The target was pyrroline-5-carboxylate reductase from Rhizobiaceae.

Target sequence: MVPKLKFRKGQKVVSVIAATDRPTLLGWIGEEVELTQAIPLPFVAEREGVTAIHPPNRAVAAIFAALGTAVECETREEHDLLAVGSALMATYLGILDRTTAWFAEKGLHRDKARAYIAPLFASLAQRAVRDEGTPLEELAREFSTKGGLNEQVLTDFDRGGGHRALTDALESVLLRVRGDDR

Starting minibinder sequence: GFNLNVLDDDGEPVTVIADNTDDVVDIAEELVDIDGESVSYERDGDNVIIYPKKIEYLIEFIIRYYRAQ

Modelled complex:
């Protein structure tokens, strides 16, 4: 038996461990491997997952492209920022929940409200993915005619502090992801 | 069918490190039950090392793991 055959120098290793940082993993491995860290989301099970990986690695990117979309991060900073982005899932579903609750307060059955709102947001998300070359600000304007209801809701939401609340929450999570919230 | 280029320098598929949980081991054992040459694994402290034999088994491992949560 040859000891230390777990890893070889130059071997490609992918870690899907969310809780262990890179220096700890490398220390445990004990060899100069090509370690790529990935934190996949549950949607990879349907081949619809977006996965940020760091550092870039063509072989690992191909794996996660087969499971949806791979986003290669050149720096730890990019990877940390996308980890903050992954924390938005409950916030998004919370917007849907609050919207359907508002419909219920106005007399629309929650099931019917959800049957309308969920597909509406799904279509918008698909449009954002499909129209890669269109700035999101411009895409939003396509649905926001001057003086229209979309413009009014967006303006009132911003004036009420909605955008600021979102960015403040993202900043707070970023401090936590980076270990800066001492 | 995937067009994957995931071999290491020695022509081996990418090795996976995952949390040492019964769910991870159960999924590896499911793959072994399908094809005894699909994967092997080793528990080591808080980690499990997965050695897929082929890329499709690596992909299938990831799918099953995230489906089971």
């Amino acid at each position: 038996m040859v000891p230390k055959l777990k890893f070889r120098k130059g071997q490609k290793v992918v870690s899907v461990i969310a809780a262990t940082d890179r220096p700890t993993l490398l220390g445990w491995i004990g060899e100069e491997v090509e370690l790529t860290q990935a934190i996949p989301l549950p949607f990879v099970a349907e081949r619809e997952g977006v996965t940020a990986i760091h550092p870039p690695n063509r072989a690992v990117a191909a794996i996660f492209a087969a499971l949806g979309t791979a986003v290669e991060c050149e720096t730890r900073e990019e990877h940390d920022l996308l980890a903050v982005g992954s924390a938005l899932m409950a916030t998004y579903l919370g917007i849907l929940d609050r919207t359907t609750a508002w419909f219920a307060e106005k007399g629309l059955h929650r099931d019917k409200a959800r049957a309308y709102i969920a597909p509406l947001f799904a279509s918008l998300a698909q449009r954002a993915v499909r129209d890669e070359g269109t700035p999101l600000e411009e895409l939003a304007r396509e649905f926001s005619t001057k003086g229209g209801l979309n413009e009014q809701v967006l303006t009132d939401f911003d004036r009420g502090g909605g955008h600021r609340a979102l960015t403040d929450a993202l900043e707070s999570v970023l401090l936590r992801v980076r270990g800066d919230d001492r | 069918g995937f067009n994957l280029n995931v071999l290491d320098d020695d022509g081996e598929p990418v090795t996976v490190i995952a949390d040492n949980t019964d769910d991870v081991v159960d999924i590896a054992e499911e793959l072994v039950d399908i094809d005894g040459e699909s994967v092997s694994y080793e528990r080591d402290g808080d980690n499990v090392i997965i050695y897929p034999k082929k890329i499709e088994y690596l992909i299938e491992f990831i799918i099953r793991y995230y489906r089971a949560q």

All structures and binding effects described here came from computation, not measurement.

## Variant 1: L58R/I62P

With L58R/I62P in the binder's second helix, the modelled interaction became far weaker than in the starting design, the first baseline. Binder L58 had rested against target I63, and binder I62 against target F64 and L67. The variant could not be placed reliably, so its contacts were unknown. A charge beside this hydrophobic patch and a proline within a helix were both plausible liabilities, but their effects could not be separated.

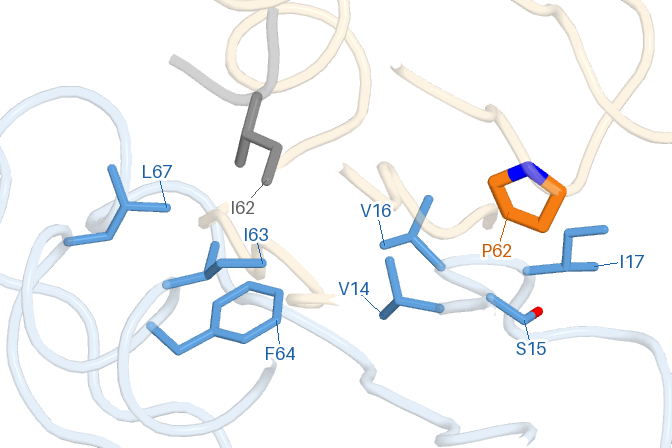
I62P laid onto the baseline pose near target I63, F64 and L67, with the old side chain gray, the new one orange and target residues blue. Throughout, dashed lines are the polar contacts of just the one model drawn; the text goes by what most predictions agree on, which may be fewer bonds.

## Variant 2: I17A

I17A, in the binder's second strand, scored below the baseline. The isoleucine had reached target F7, V13, S15, I17, W28 and I29, while its backbone hydrogen-bonded to target V14 and V16. Alanine kept the backbone bonds but none of that packing, and the binder shifted. Strand pairing alone apparently could not make up for the loss of a large nonpolar side chain on this mostly hydrophobic surface.

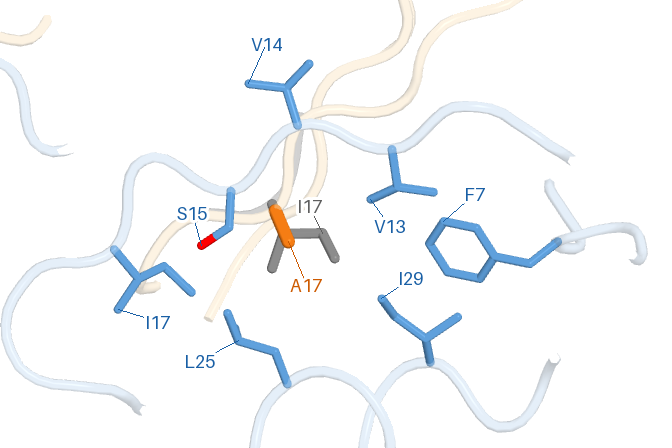
Binder I17A among target F7, V13, S15, I17 and I29.

## Variant 3: V14L

The second-strand substitution V14L made little difference to the modelled interaction and was not kept. Valine had touched target K12, V13, V14 and I63, of which leucine retained K12 and V14. Farther along, binder D19 gained a backbone hydrogen bond to target I17, while binder I17 lost some packing. The gains and losses may have cancelled.

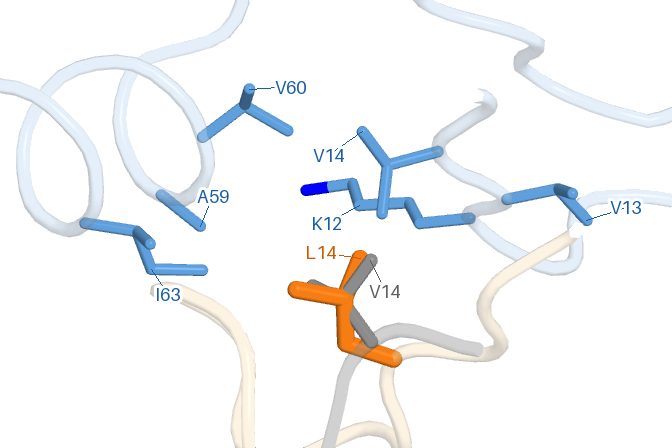
Binder V14L beside target K12, V13, V14 and I63.

## Variant 4: I49M/Y66H

I49M/Y66H scored about level with the baseline, which stayed in place. In the binder's fourth strand, methionine preserved the isoleucine's contacts with target F7 and W28 but not K6. In the second helix, the smaller histidine reached only target P42, whereas tyrosine had also covered P40, L41 and V44. New contacts from binder I55 to target L67 and binder I59 to target V44 may have compensated.

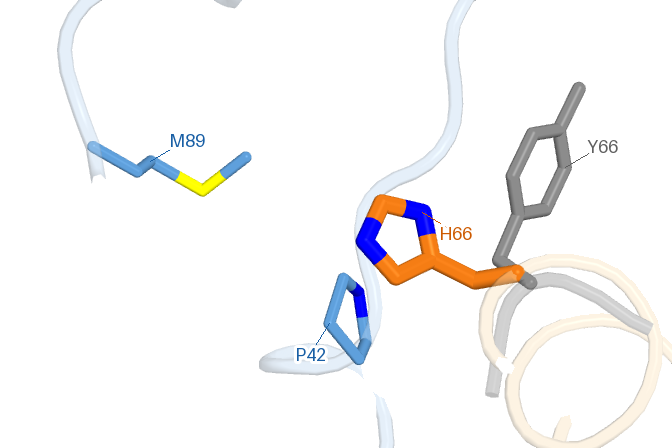
Y66H with target P42 and M89, the old binder laid onto the new pose.

## Variant 5: V6P/I17S

The modelled interface deteriorated with V6P/I17S. Binder V6, in the first strand, had lain against target A59 and I63, and proline made no lasting contact there. Serine touched only target I17, losing the rest of the isoleucine's packing and the backbone bonds to target V14 and V16 as the binder shifted. This agreed with I17A in suggesting a need for nonpolar bulk, although proline in a strand could also have contributed.

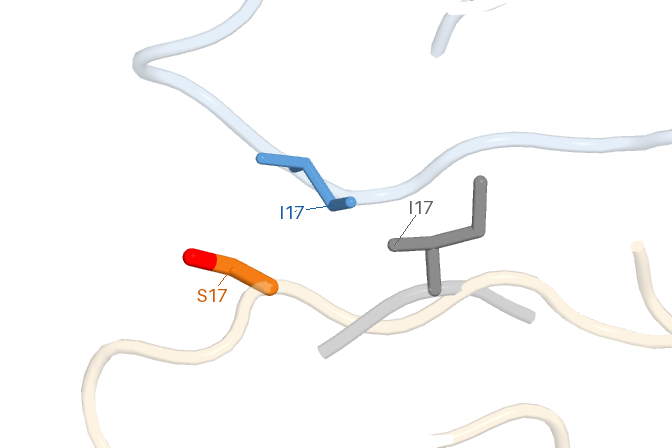
Binder I17S next to target I17, the old binder laid onto the new pose.

## Variant 6: D10E

D10E, in a binder loop, left the modelled interaction essentially unchanged and was not carried forward. Aspartate had formed a salt bridge with target R8; the longer glutamate still touched that arginine but no longer made the bridge. This ion pair probably contributed little, as is common where water competes for the charges.

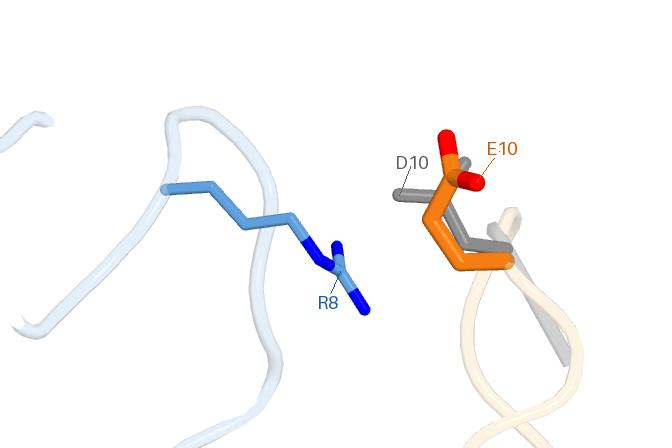
D10E beside target R8.

## Variant 7: T15I/Y51L

The modelled interface neither improved nor deteriorated appreciably with T15I/Y51L, so the baseline stood. In the second strand, isoleucine traded the threonine's hydrogen bond to target Q11 for packing against F7 and Q11, and kept the backbone pairing with target K12 and V14. Binder Y51, in the fourth strand, had only grazed target K6, and leucine found no regular partner. Binder E42 gained contacts with target K4 and L5, perhaps offsetting the loss of the salt bridges to target R8.

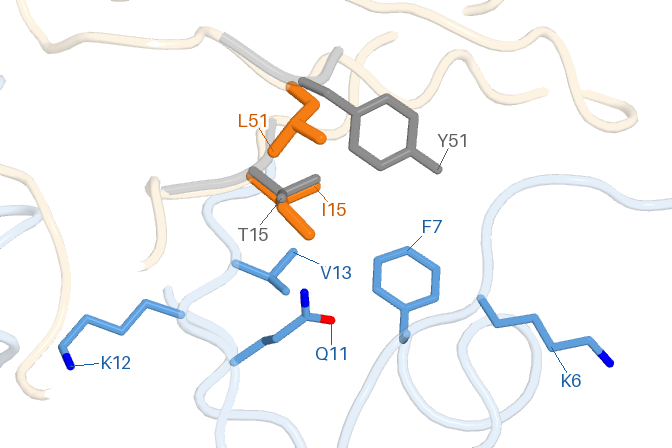
T15I/Y51L with target K6, F7, Q11, K12 and V13.

## Variant 8: Y66W

Y66W scored much like the baseline and was set aside. From the second helix, tryptophan covered the same target residues as tyrosine: P40, L41, P42 and V44. Either large aromatic ring seemed to suit this proline-rich stretch, with no evident reward for extra size.

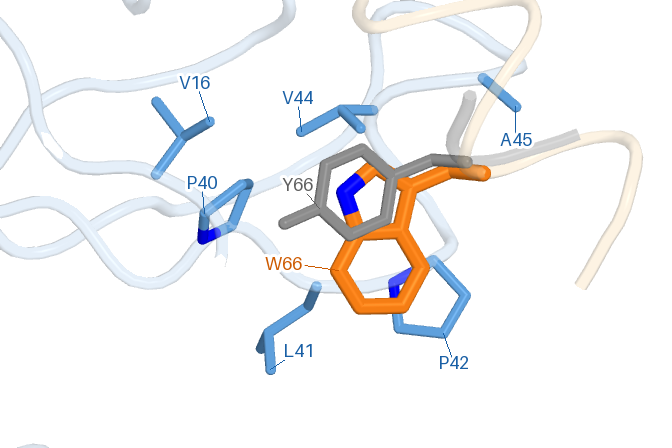
Y66W against target P40, L41, P42 and V44.

## Variant 9: A18V/D44Y

A weaker modelled interaction followed A18V/D44Y. In the second strand, valine settled against target V16, which alanine had only brushed. In the third strand, tyrosine kept the aspartate's contact with target W28 and added L5, but gave up the salt bridge to target K6. Either the lost charge pair or the added bulk could have been responsible, and neither substitution was tested alone.

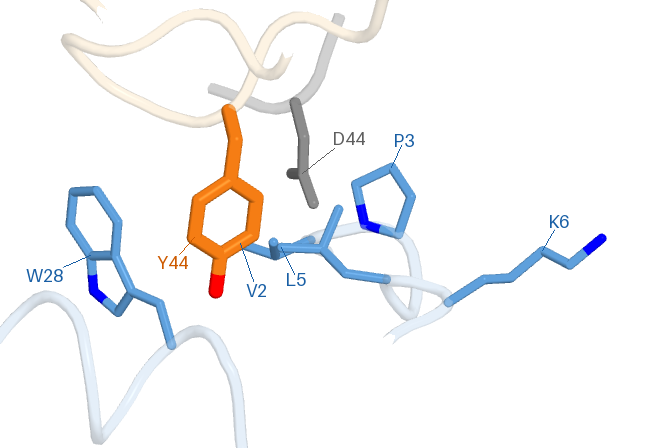
D44Y near target L5, K6 and W28.

## Variant 10: N20L

With N20L the modelled interaction got stronger, and this variant became the baseline. Neither asparagine nor leucine at this loop position made persistent contact with the target, so direct contacts did not explain the gain. Binder D19, however, acquired a hydrogen bond to the backbone of target A18, and binder N47 came against target I17. Leucine may have acted indirectly, by changing how the loop sat.

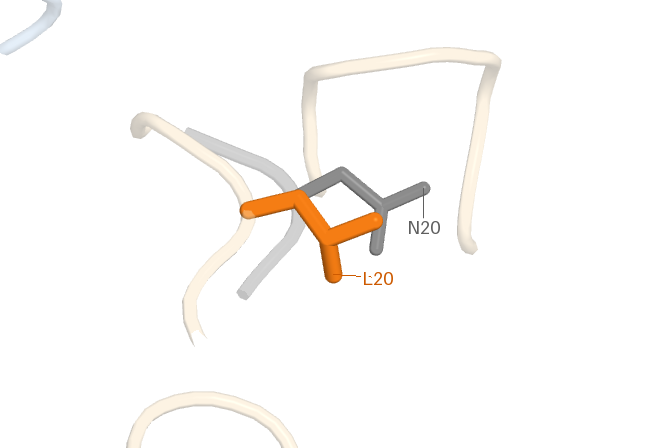
N20L, with no target residue close enough to be drawn.

## Variant 11: A18P

Added to the N20L baseline, A18P scored far below it. Alanine had made only glancing contact with target V16 and I17, and the proline variant had no dependable placement on the target. Proline lacks an amide hydrogen and restricts the backbone, so it may have distorted the second strand right beside binder I17 and its pairing with the target.

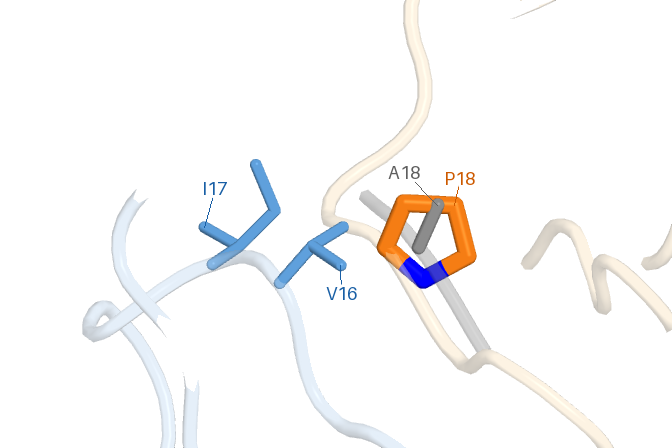
Binder A18P alongside target V16 and I17.

## Variant 12: N47D/I63R

The modelled interface improved greatly with N47D/I63R, and both substitutions joined N20L in the baseline. In the fourth strand, aspartate lost the asparagine's contacts with target I17 and W28. In the second helix, arginine kept the isoleucine's packing against target A45 and L67, reached target R47, and hydrogen-bonded to the backbone of A45. Its long aliphatic stem and polar tip could plausibly serve both roles, despite the nearby positive charge of R47.

The binder also shifted: its D8 exchanged a salt bridge with target R8 for one with K12, its T15 met target F7, and its V16 met target V16. With paired substitutions and a changed pose, the gain could not be assigned to either residue alone.

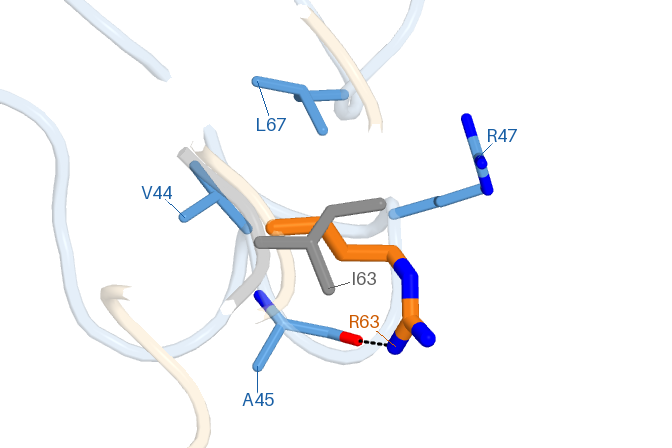
Binder I63R with target V44, A45, R47 and L67.

## Variant 13: T15V/V16K

T15V/V16K made the modelled interaction much weaker than in the new baseline. Binder T15 had touched target F7, hydrogen-bonded to Q11 and paired with the backbone of K12 and V14, while binder V16 lay against target V14 and V16. The variant adopted a different pose, in which V15 had no stable contact and K16 met target L5 and the backbone of K6. Since isoleucine had been tolerated at position 15 in an earlier background, a lysine facing nonpolar valines was the likelier cause, though it was not isolated.

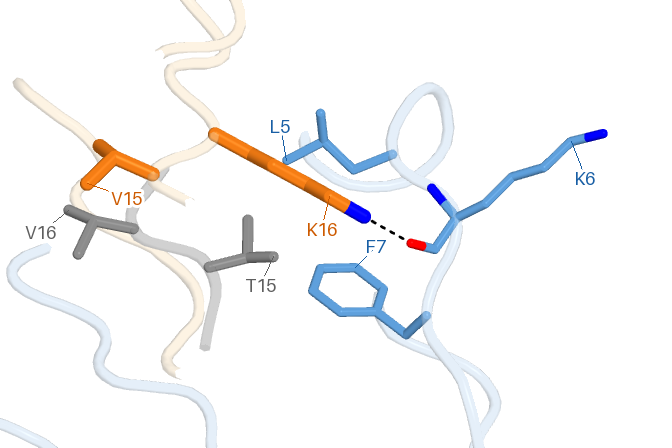
T15V/V16K with target L5, K6 and F7, the old binder laid onto the new pose.

## Variant 14: P13M/E60I

P13M/E60I scored below the baseline. Binder P13, in the second strand, had leaned on target Q11, and binder E60, in the second helix, had formed a salt bridge with target R47. Neither replacement held a contact with the target. Removing the acid may have left the neighboring charges of binder R63 and target R47 less well balanced, but losing the proline's contact and rigidity could also have mattered.

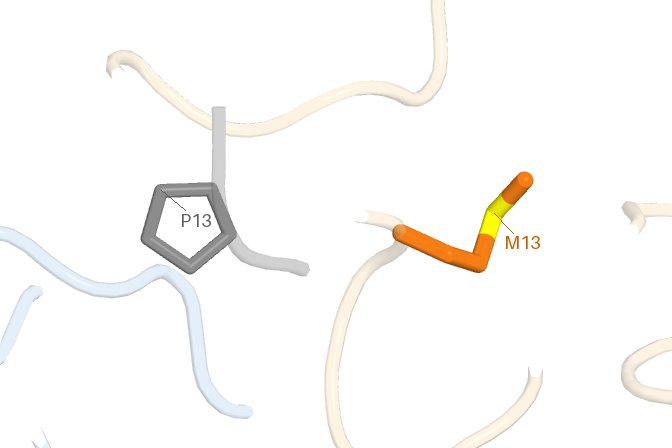
P13M, the old binder laid onto the new pose, with no target residue near enough to be drawn.

## Variant 15: R63F

The modelled interface deteriorated sharply with R63F alone. Phenylalanine still touched target A45, R47 and L67 and removed the like-charge pairing, but it could not hydrogen-bond to the backbone of A45. Isoleucine had lacked that bond too, which suggested that arginine's polar tip supplied something nonpolar packing could not. Whether N47D had also helped remained unknown.

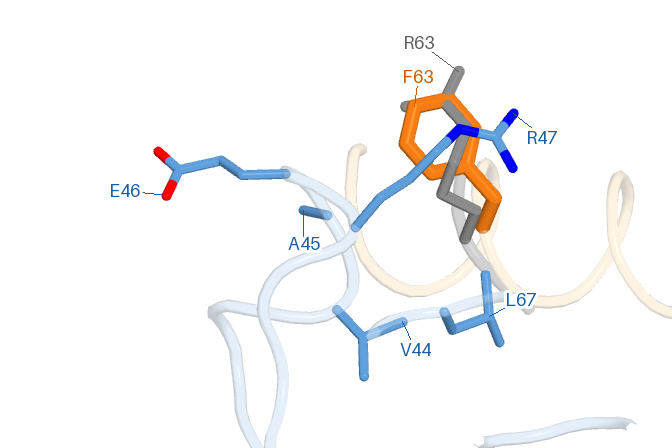
Binder R63F near target A45, E46, R47 and L67.

## The final design

The best design was variant 12, which carried N20L/N47D/I63R and scored far above the start, with a confidently predicted interface.

Final sequence: GFNLNVLDDDGEPVTVIADLTDDVVDIAEELVDIDGESVSYERDGDDVIIYPKKIEYLIEFIRRYYRAQ

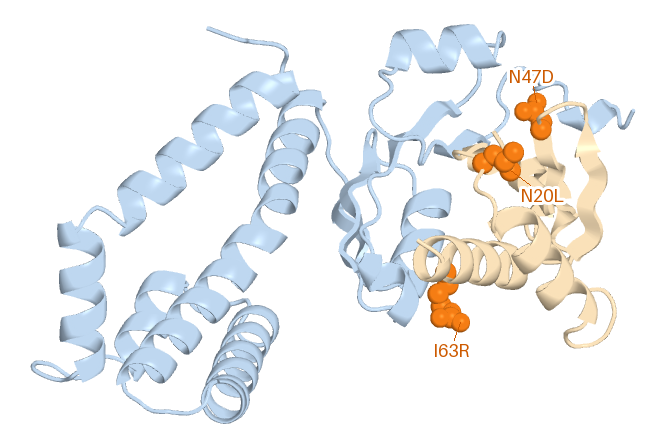
The whole final complex, with the target pale blue, the binder pale orange and the N20L/N47D/I63R side chains as orange spheres.

## What this target wants from a binder

The predictions favored a binder strand paired with target K12, V14 and V16 through the backbone of binder positions 15 and 17. They favored a large nonpolar side chain at binder position 17, where isoleucine met target V13, I17 and W28, and probably a nonpolar one at position 16. Binder positions 14 and 15 were more forgiving, accepting leucine and isoleucine respectively in the starting background.

On the second helix, the preferred design set binder I55, L58, I59 and I62 against the hydrophobic patch of target I63, A66 and L67. Beside them, it placed an arginine at binder position 63 to reach the backbone of target A45, and a glutamate at position 60 to pair with target R47. Tyrosine or tryptophan served at binder position 66, over target P40 and V44. Away from direct contact, leucine was preferred to asparagine at binder position 20.

The predictions argued against shrinking binder I17, placing proline at position 18, or replacing R63 with phenylalanine. Less certainly, because the substitutions came in pairs, they also disfavored positive charges at binder positions 16 and 58, proline in the first strand or second helix, and removal of the acids that paired with target K6 and R47.